# Designing a nanobody against NapD

The target is the chaperone NapD from Bacillaceae: MVVSGYYIDTIEGKALSAAIAIGKIKGVDVRHIEENKKIMVIIESDTPGQNDTISDSLKYIDGVLSTSVVYSNYNGK

The starting nanobody, numbered sequentially along the chain rather than by an antibody scheme: QVQLVESGGGSVQAGGSLRLSCAASGTIRDYDFMGWFRQAPGKEREGVAALNTETGRTYYADSVKGRFTVSLDNAKNTVYLQMNSLKPEDTALYYCAAILVVEGRSGRLKLILYWGQGTQVTVSA

The two are predicted to dock like this:
Amino acid sequence: MVVSGYYIDTIEGKALSAAIAIGKIKGVDVRHIEENKKIMVIIESDTPGQNDTISDSLKYIDGVLSTSVVYSNYNGK
Amino acid sequence: QVQLVESGGGSVQAGGSLRLSCAASGTIRDYDFMGWFRQAPGKEREGVAALNTETGRTYYADSVKGRFTVSLDNAKNTVYLQMNSLKPEDTALYYCAAILVVEGRSGRLKLILYWGQGTQVTVSA
């Protein structure tokens, strides 16, 4: 079980719409939305490579400004 | 294309409750999410709550978490927003939306939203 956690910064007012798109991605659990501009997610996958692929995709979601890893149980961040 | 009709808006005092309804003309399960958005005068429209139609998972803006509950009645093809402990800051025009998550031309995920007409909620001190 490979697990990582990310904070995602969004354009103000776009956090829920971004969370909706992110929530469609298999392996991603949207934990909560903060201050209408931050999203907390957990990513679970079978391999570190899959985890990296999923986490890298988050920055291309419409409204996302940046992503920051806050937890990883594998040594790749 | 889905048609959405919101109802249940009105005026209440702070601390009160309202339940909004969104009746859909099409099958709600054909959409990835159903959601509620709101727009206060002079502000941009913001997301309030959403529900994944396949899994039933719910999402809330931080400002309403713990006070609002989104739910779905598949038999009535209707989405609800239960609003408790209302505050003057919740005053806004509330919109229901049917949401598809699609892959755009660049391969990036984006949303297509189909809006209702809106229903007004006014919360007085």

All structures and binding outcomes here are computational predictions, and none has been measured.

1. The first candidate makes the change R57K in the nanobody's CDR2, where the arginine forms a salt bridge with D29 on a strand of the target. This is predicted to strengthen binding, and the candidate becomes the baseline. Lysine keeps the salt bridge, and it also hydrogen bonds to the backbone of target V30 and packs against that residue. Nearby, nanobody Y59 gains contact with target A19. The likely reason is that lysine supplies the same charge with a smaller tip, which fits more closely against the strand.

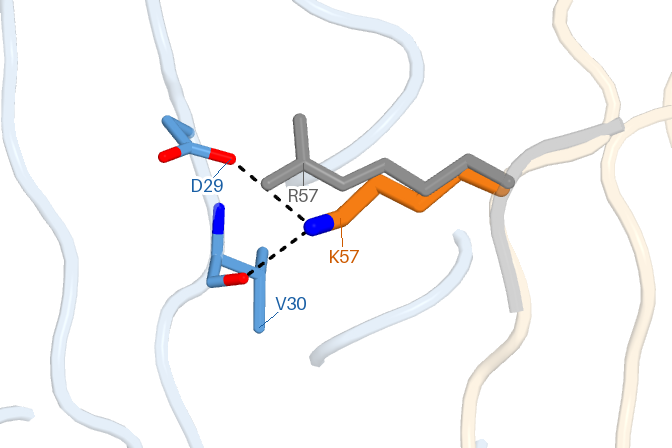
R57K beside target D29 and V30, with the old side chain in gray, the new one in orange and target residues in blue. Dashes in these pictures mark polar contacts in a single prediction; a bond that most other predictions lack is treated as absent in the text.

2. R29L replaces a CDR1 arginine that has no lasting contact with the target. Predicted binding is essentially unchanged, so the baseline keeps its arginine. Leucine finds no steady partner either, which suggests that this position lies outside the binding surface.

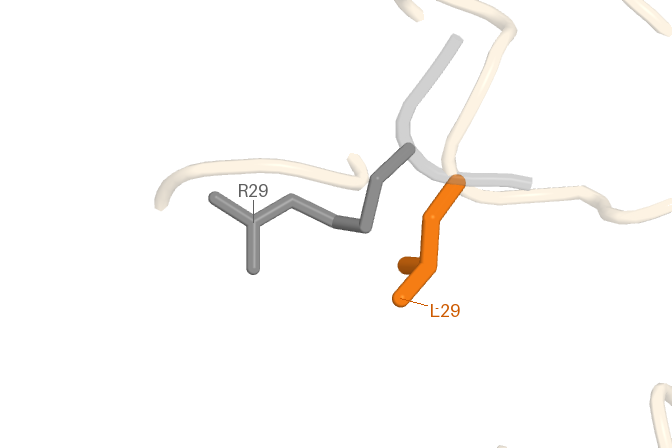
R29L, with no target residue close enough to draw.

3. Also in CDR1, D32L replaces an aspartate that rests against K24 on a target helix and forms a salt bridge with it. The change is predicted to weaken binding sharply and is dropped. No reliable bound arrangement emerges, so there are no new contacts to inspect. Leucine is close to aspartate in size but cannot pair with the lysine's positive charge, and that lost pairing is a plausible cause.

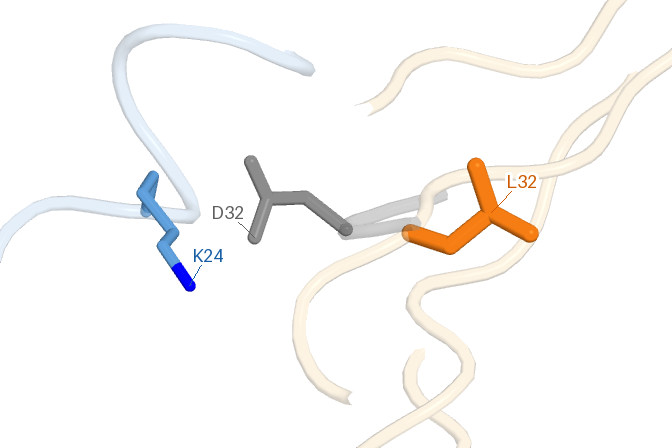
D32L laid onto the baseline's pose, next to target K24.

4. This candidate combines two CDR3 changes, L100D and I112K, at positions where neither original residue steadily touches the target. Together they are predicted to strengthen binding, and both join R57K in the baseline. The new side chains make no steady target contact either, but other parts of the loop gain some. Nanobody R108 hydrogen bonds to the backbone of target K59, while nanobody L109 packs against target I61 and forms a backbone-to-backbone hydrogen bond with target Y60. The charged pair may favor a CDR3 shape that meets the target better, though neither change can be credited alone.

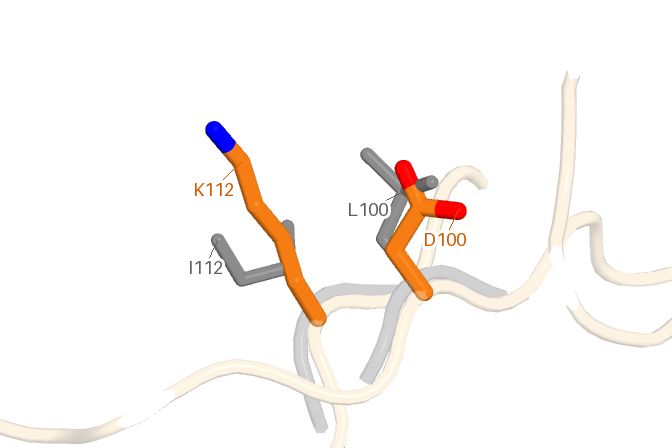
L100D and I112K, with no target residue near enough to show.

5. F33P puts proline in place of a CDR1 phenylalanine that packs against I20 on the target helix. Binding is predicted to weaken greatly, and the baseline stands. The variant has no dependable placement on the target. Proline removes the aromatic ring and restricts the backbone right beside nanobody D32, so it could disturb both the hydrophobic contact and the neighboring salt bridge.

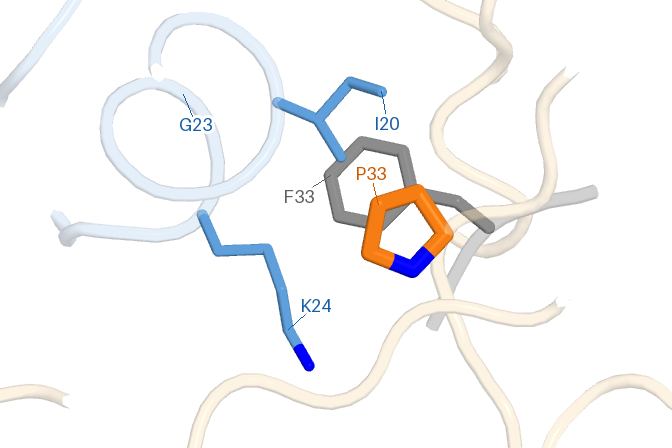
F33P near target I20, G23 and K24.

6. F33W exchanges the same phenylalanine, with its contact to target I20, for a larger aromatic residue. This is predicted to weaken binding and is not kept. Tryptophan still packs on I20, nanobody Y59 and V101 now reach I20 too, and nanobody L109 gains contact with target K24. However, nanobody D32 loses both its packing and its salt bridge with K24, and nanobody K57 stops packing on target V30. The bigger ring seems to shift the interface, and the added hydrophobic contacts apparently do not repay what is lost.

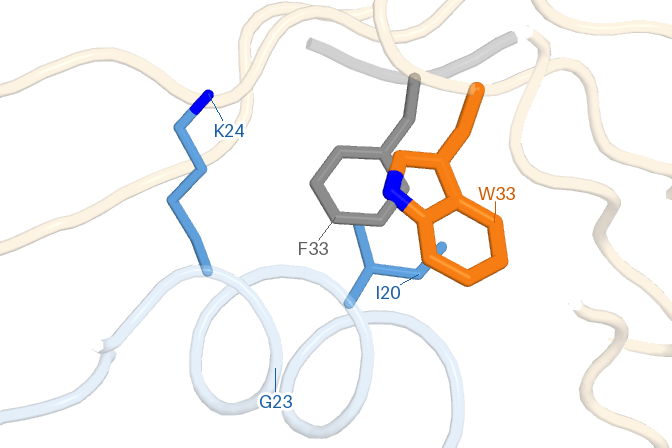
F33W alongside target I20, G23 and K24.

7. In CDR3, L111T replaces a leucine that lies across S17, I20 and A21 of the target helix. The prediction is weaker binding, so leucine stays. Threonine retains only the contact with S17. Elsewhere, nanobody A50 meets target L16, and nanobody Y59 and D62 pick up target I33, but D32 no longer packs on target K24 and K57 loses its hold on target V30. A short, polar side chain probably cannot cover the hydrophobic patch at I20 and A21, leaving the nanobody to settle differently.

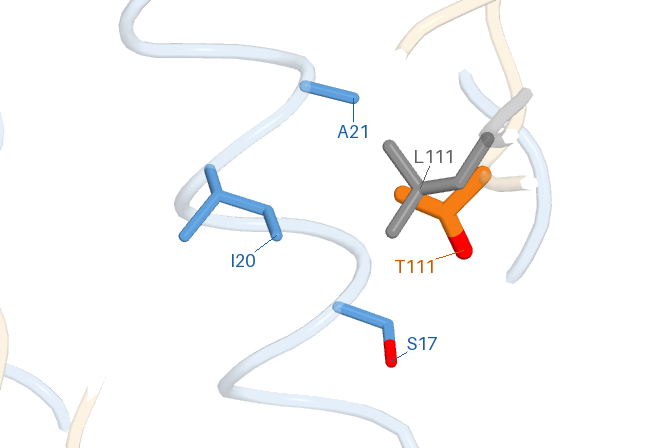
L111T facing target S17, I20 and A21.

8. L109N alters a CDR3 leucine that packs on target I25 and I61 and makes backbone-to-backbone hydrogen bonds with target Y60 and D62. It is predicted to weaken binding and is set aside. Asparagine still touches I61, but the I25 contact and the backbone bonds are gone. Although asparagine has the same backbone groups, its polar side chain is a poor partner for isoleucines. Leucine's packing probably holds the main chain where those bonds can form.

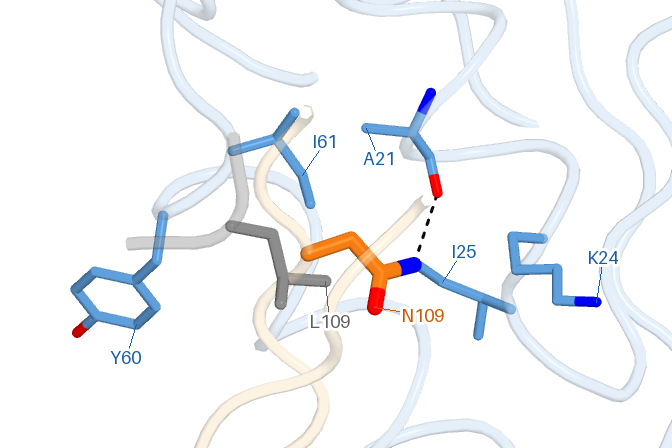
L109N among target A21, K24, I25, Y60 and I61.

9. F33I swaps the CDR1 ring that sits on target I20 for a branched aliphatic side chain. Binding is predicted to weaken, and the baseline keeps phenylalanine. Isoleucine maintains contact with I20, yet over in CDR3, R108 and L109 lose their hydrogen bonds to the backbone of target K59, Y60 and D62. Being hydrophobic does not appear to be enough here. The flat ring may help set the angle at which the whole nanobody meets the target.

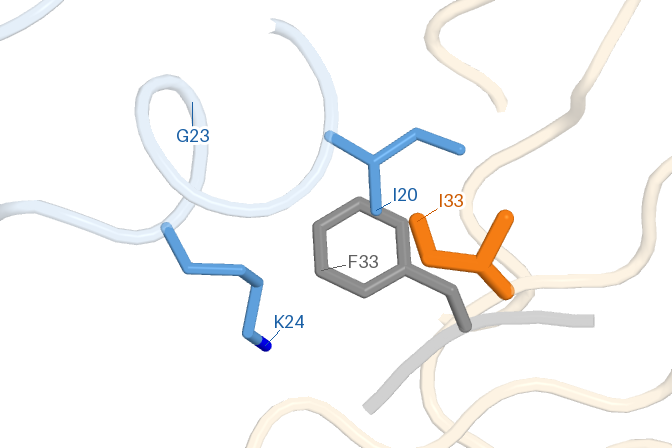
F33I with target I20, G23 and K24.

10. With F33R, the phenylalanine against target I20 becomes a long, positively charged residue. This is predicted to weaken binding substantially and is discarded. Arginine still packs on I20, and the same CDR3 hydrogen bonds disappear as with isoleucine. Those losses alone do not explain the larger drop. One possibility is the added cost of placing a positive charge beside hydrophobic I20 and close to target K24.

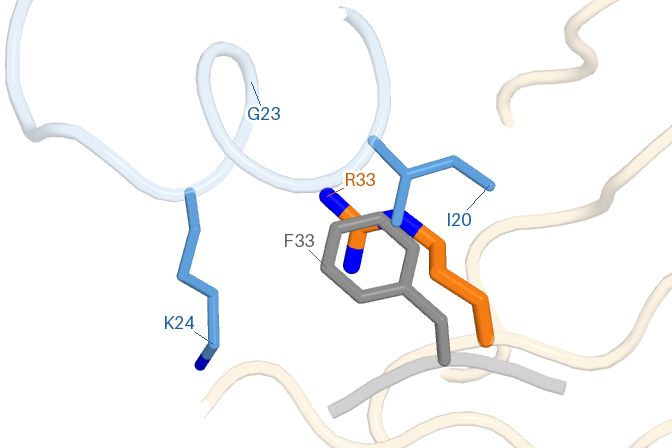
F33R close to target I20, G23 and K24.

11. I99F enlarges a CDR3 isoleucine that also packs on target I20. A large weakening of binding is predicted, so the baseline is unchanged. The complex cannot be modelled with confidence. Since nanobody F33, A50 and L111 all gather around I20 as well, there may simply be no room for a rigid ring at this position.

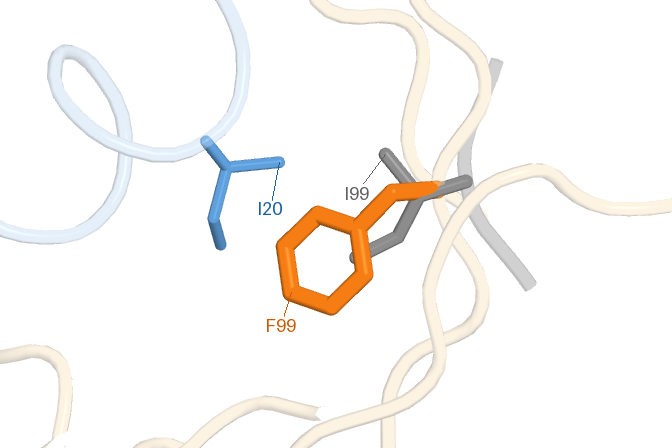
I99F next to target I20.

12. R108K changes a CDR3 arginine that packs on target Y60 and hydrogen bonds to the backbone of target K59. Predicted binding stays about the same, and the arginine is retained. Lysine keeps the contact with Y60 but not the hydrogen bond. That bond therefore looks dispensable, at least when a long, positively charged side chain still lies against the tyrosine.

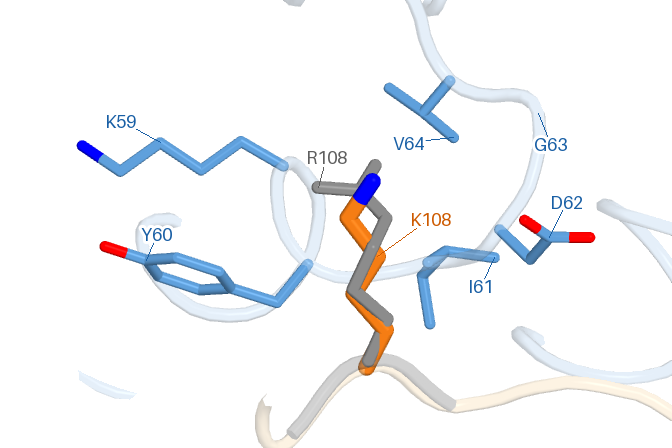
R108K beside the target stretch from K59 to V64.

13. This candidate pairs F33A with K57W. In the baseline, F33 packs on target I20, while K57 forms the salt bridge with target D29 and both packs on and hydrogen bonds to V30. The pair is predicted to weaken binding severely, and neither change is kept. Alanine only grazes I20, and tryptophan makes just faint contact with target V30 and R31. New contacts appear, from nanobody E54 to target K24, Y59 to target L16 and D62 to target E35, but they seem to be poor compensation. Both changed sites lose their main interactions, so the damage cannot be assigned to either one.

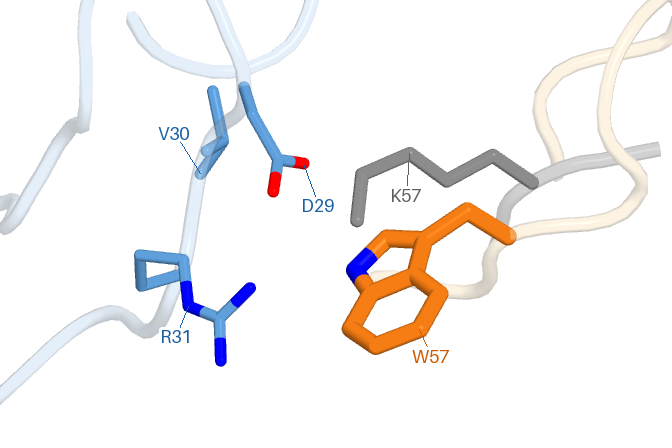
K57W near target D29, V30 and R31.

14. Y59S shrinks a CDR2 tyrosine that packs against target A19, G23 and V30. It is predicted to weaken binding markedly, and tyrosine remains. Serine only brushes target L16 and I33. Nanobody K57 also stops packing on V30, and R108 and L109 lose their hydrogen bonds to target K59 and Y60. The tyrosine probably acts as a broad bridge between the target's helix and strand, a gap that serine is too small to span.

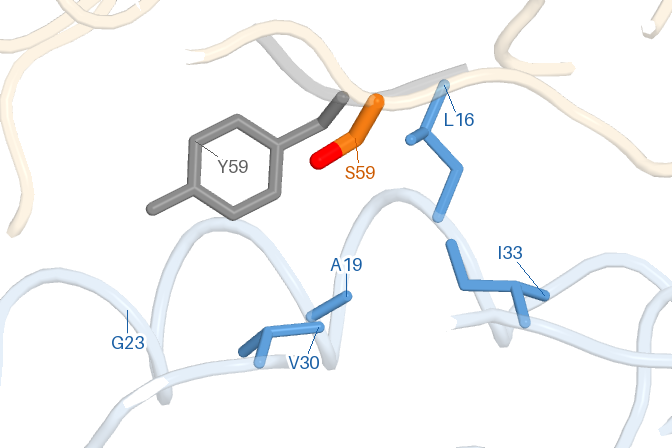
Y59S with target L16, A19, G23, V30 and I33.

15. D32Y and R108W introduce aromatic residues in CDR1 and CDR3. The aspartate pairs with target K24, and the arginine contacts target Y60 and the K59 backbone. Together the changes are predicted to weaken binding greatly, and both are dropped. No trustworthy bound structure results. Losing the K24 salt bridge would fit the outcome of D32L, but the bulky tryptophan may contribute too, and this candidate cannot separate them.

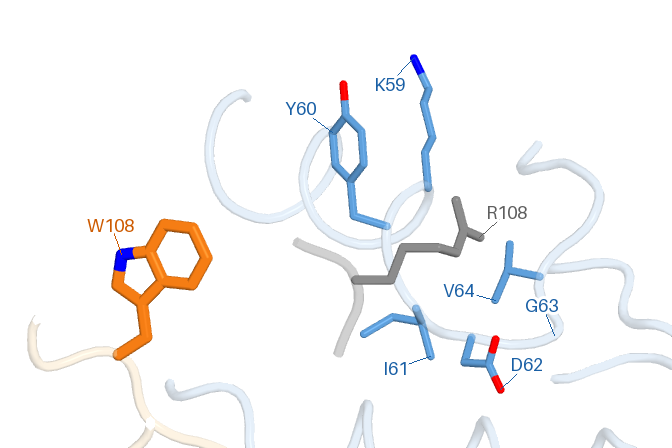
R108W overlaid on the baseline's pose, by target K59 through V64.

16. K57M and R108N replace two positive residues with neutral ones. The lysine engages target D29 and V30, and the arginine engages target K59 and Y60. Binding is predicted to be much weaker, so the baseline holds. Methionine has no steady target contact, while asparagine still touches Y60 without the hydrogen bond to K59. Nanobody L109 also loses its backbone bond to Y60, and nanobody K110 comes away from target D62. Methionine resembles lysine in shape, so its detachment suggests that charge matters at position 57, though its share of the overall loss is unknown.

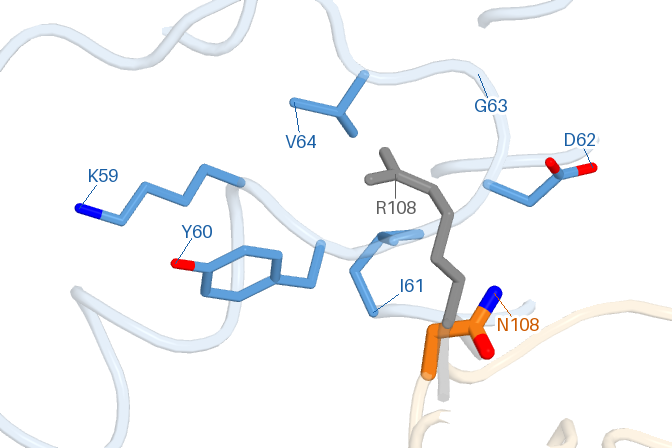
R108N alongside target residues K59 to V64.

17. V101Y and R108I both fall in CDR3, where the valine packs on target A21 and K24 and the arginine contacts target K59 and Y60. The combination is predicted to weaken binding sharply and is not carried forward. The nanobody's position on the target is too uncertain to read contacts from. Tyrosine may be too large for the valine's place against the helix, and isoleucine lacks arginine's reach and charge. Either change, or both, could be responsible.

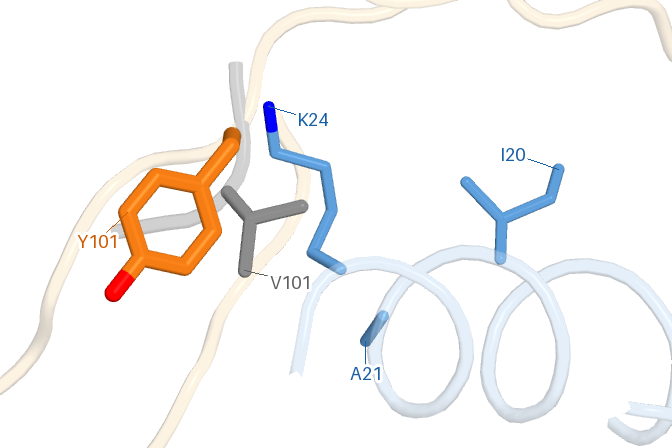
V101Y facing target I20, A21 and K24.

18. E103R reverses the charge of a CDR3 glutamate that has no steady contact with the target. It is predicted to strengthen binding and enters the baseline. The arginine has no steady target partner either, so direct contacts do not explain the gain. An effect on loop shape or longer-range electrostatics is possible.

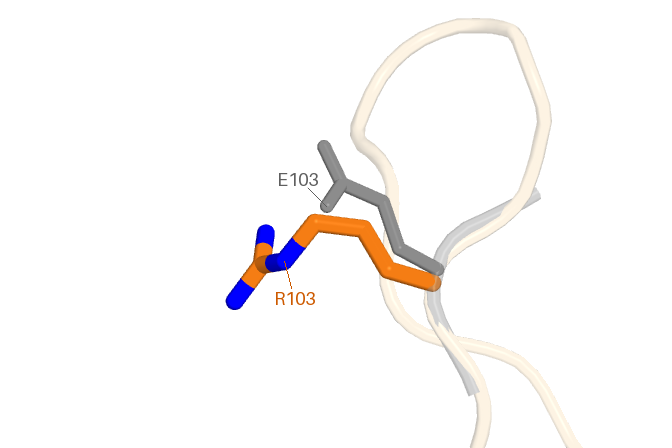
E103R, with no target residue within drawing range.

The best design overall carries R57K, L100D, E103R and I112K. It is predicted to bind much more strongly than the starting nanobody, with a confidently modelled interface.

Its sequence is: QVQLVESGGGSVQAGGSLRLSCAASGTIRDYDFMGWFRQAPGKEREGVAALNTETGKTYYADSVKGRFTVSLDNAKNTVYLQMNSLKPEDTALYYCAAIDVVRGRSGRLKLKLYWGQGTQVTVSA

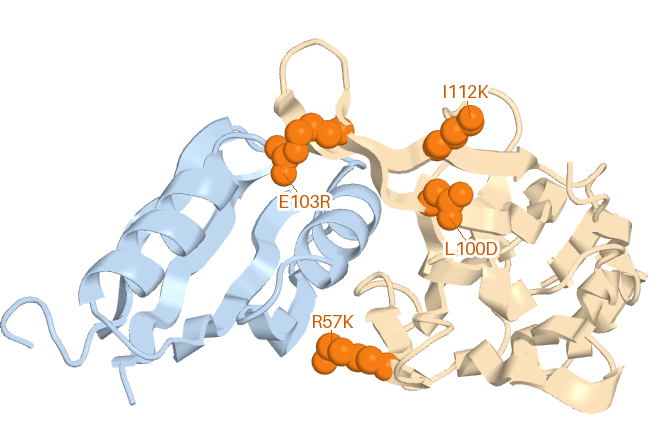
The final complex, with the target in pale blue, the nanobody in pale orange and the side chains that differ from the start as orange spheres.

The predictions favor a binder that wraps the target helix around I20 and A21 in closely fitted hydrophobic side chains. On this nanobody, those are F33, A50, I99, V101 and L111, with Y59 reaching from target A19 across to V30. Shape appears to matter as much as hydrophobicity: phenylalanine is preferred to every alternative tried at 33, isoleucine to phenylalanine at 99, leucine to threonine at 111, and tyrosine to serine at 59.

Around that core, the predictions favor complementary charges, with aspartate at nanobody position 32 for target K24, and lysine over arginine at 57 for target D29 and the V30 backbone. Along the target loop from Y60 to D62, they favor leucine at 109, which packs on target I25 and I61 while pairing backbone to backbone. Arginine and lysine serve about equally well at 108, against target Y60.

The changes to avoid are those that remove the salt bridges, crowd the space around I20, or put small or polar residues in place of the large hydrophobic ones. CDR3 positions without steady target contact are worth exploring, since charged residues at 100 and 112 together, and arginine at 103, are predicted to strengthen binding.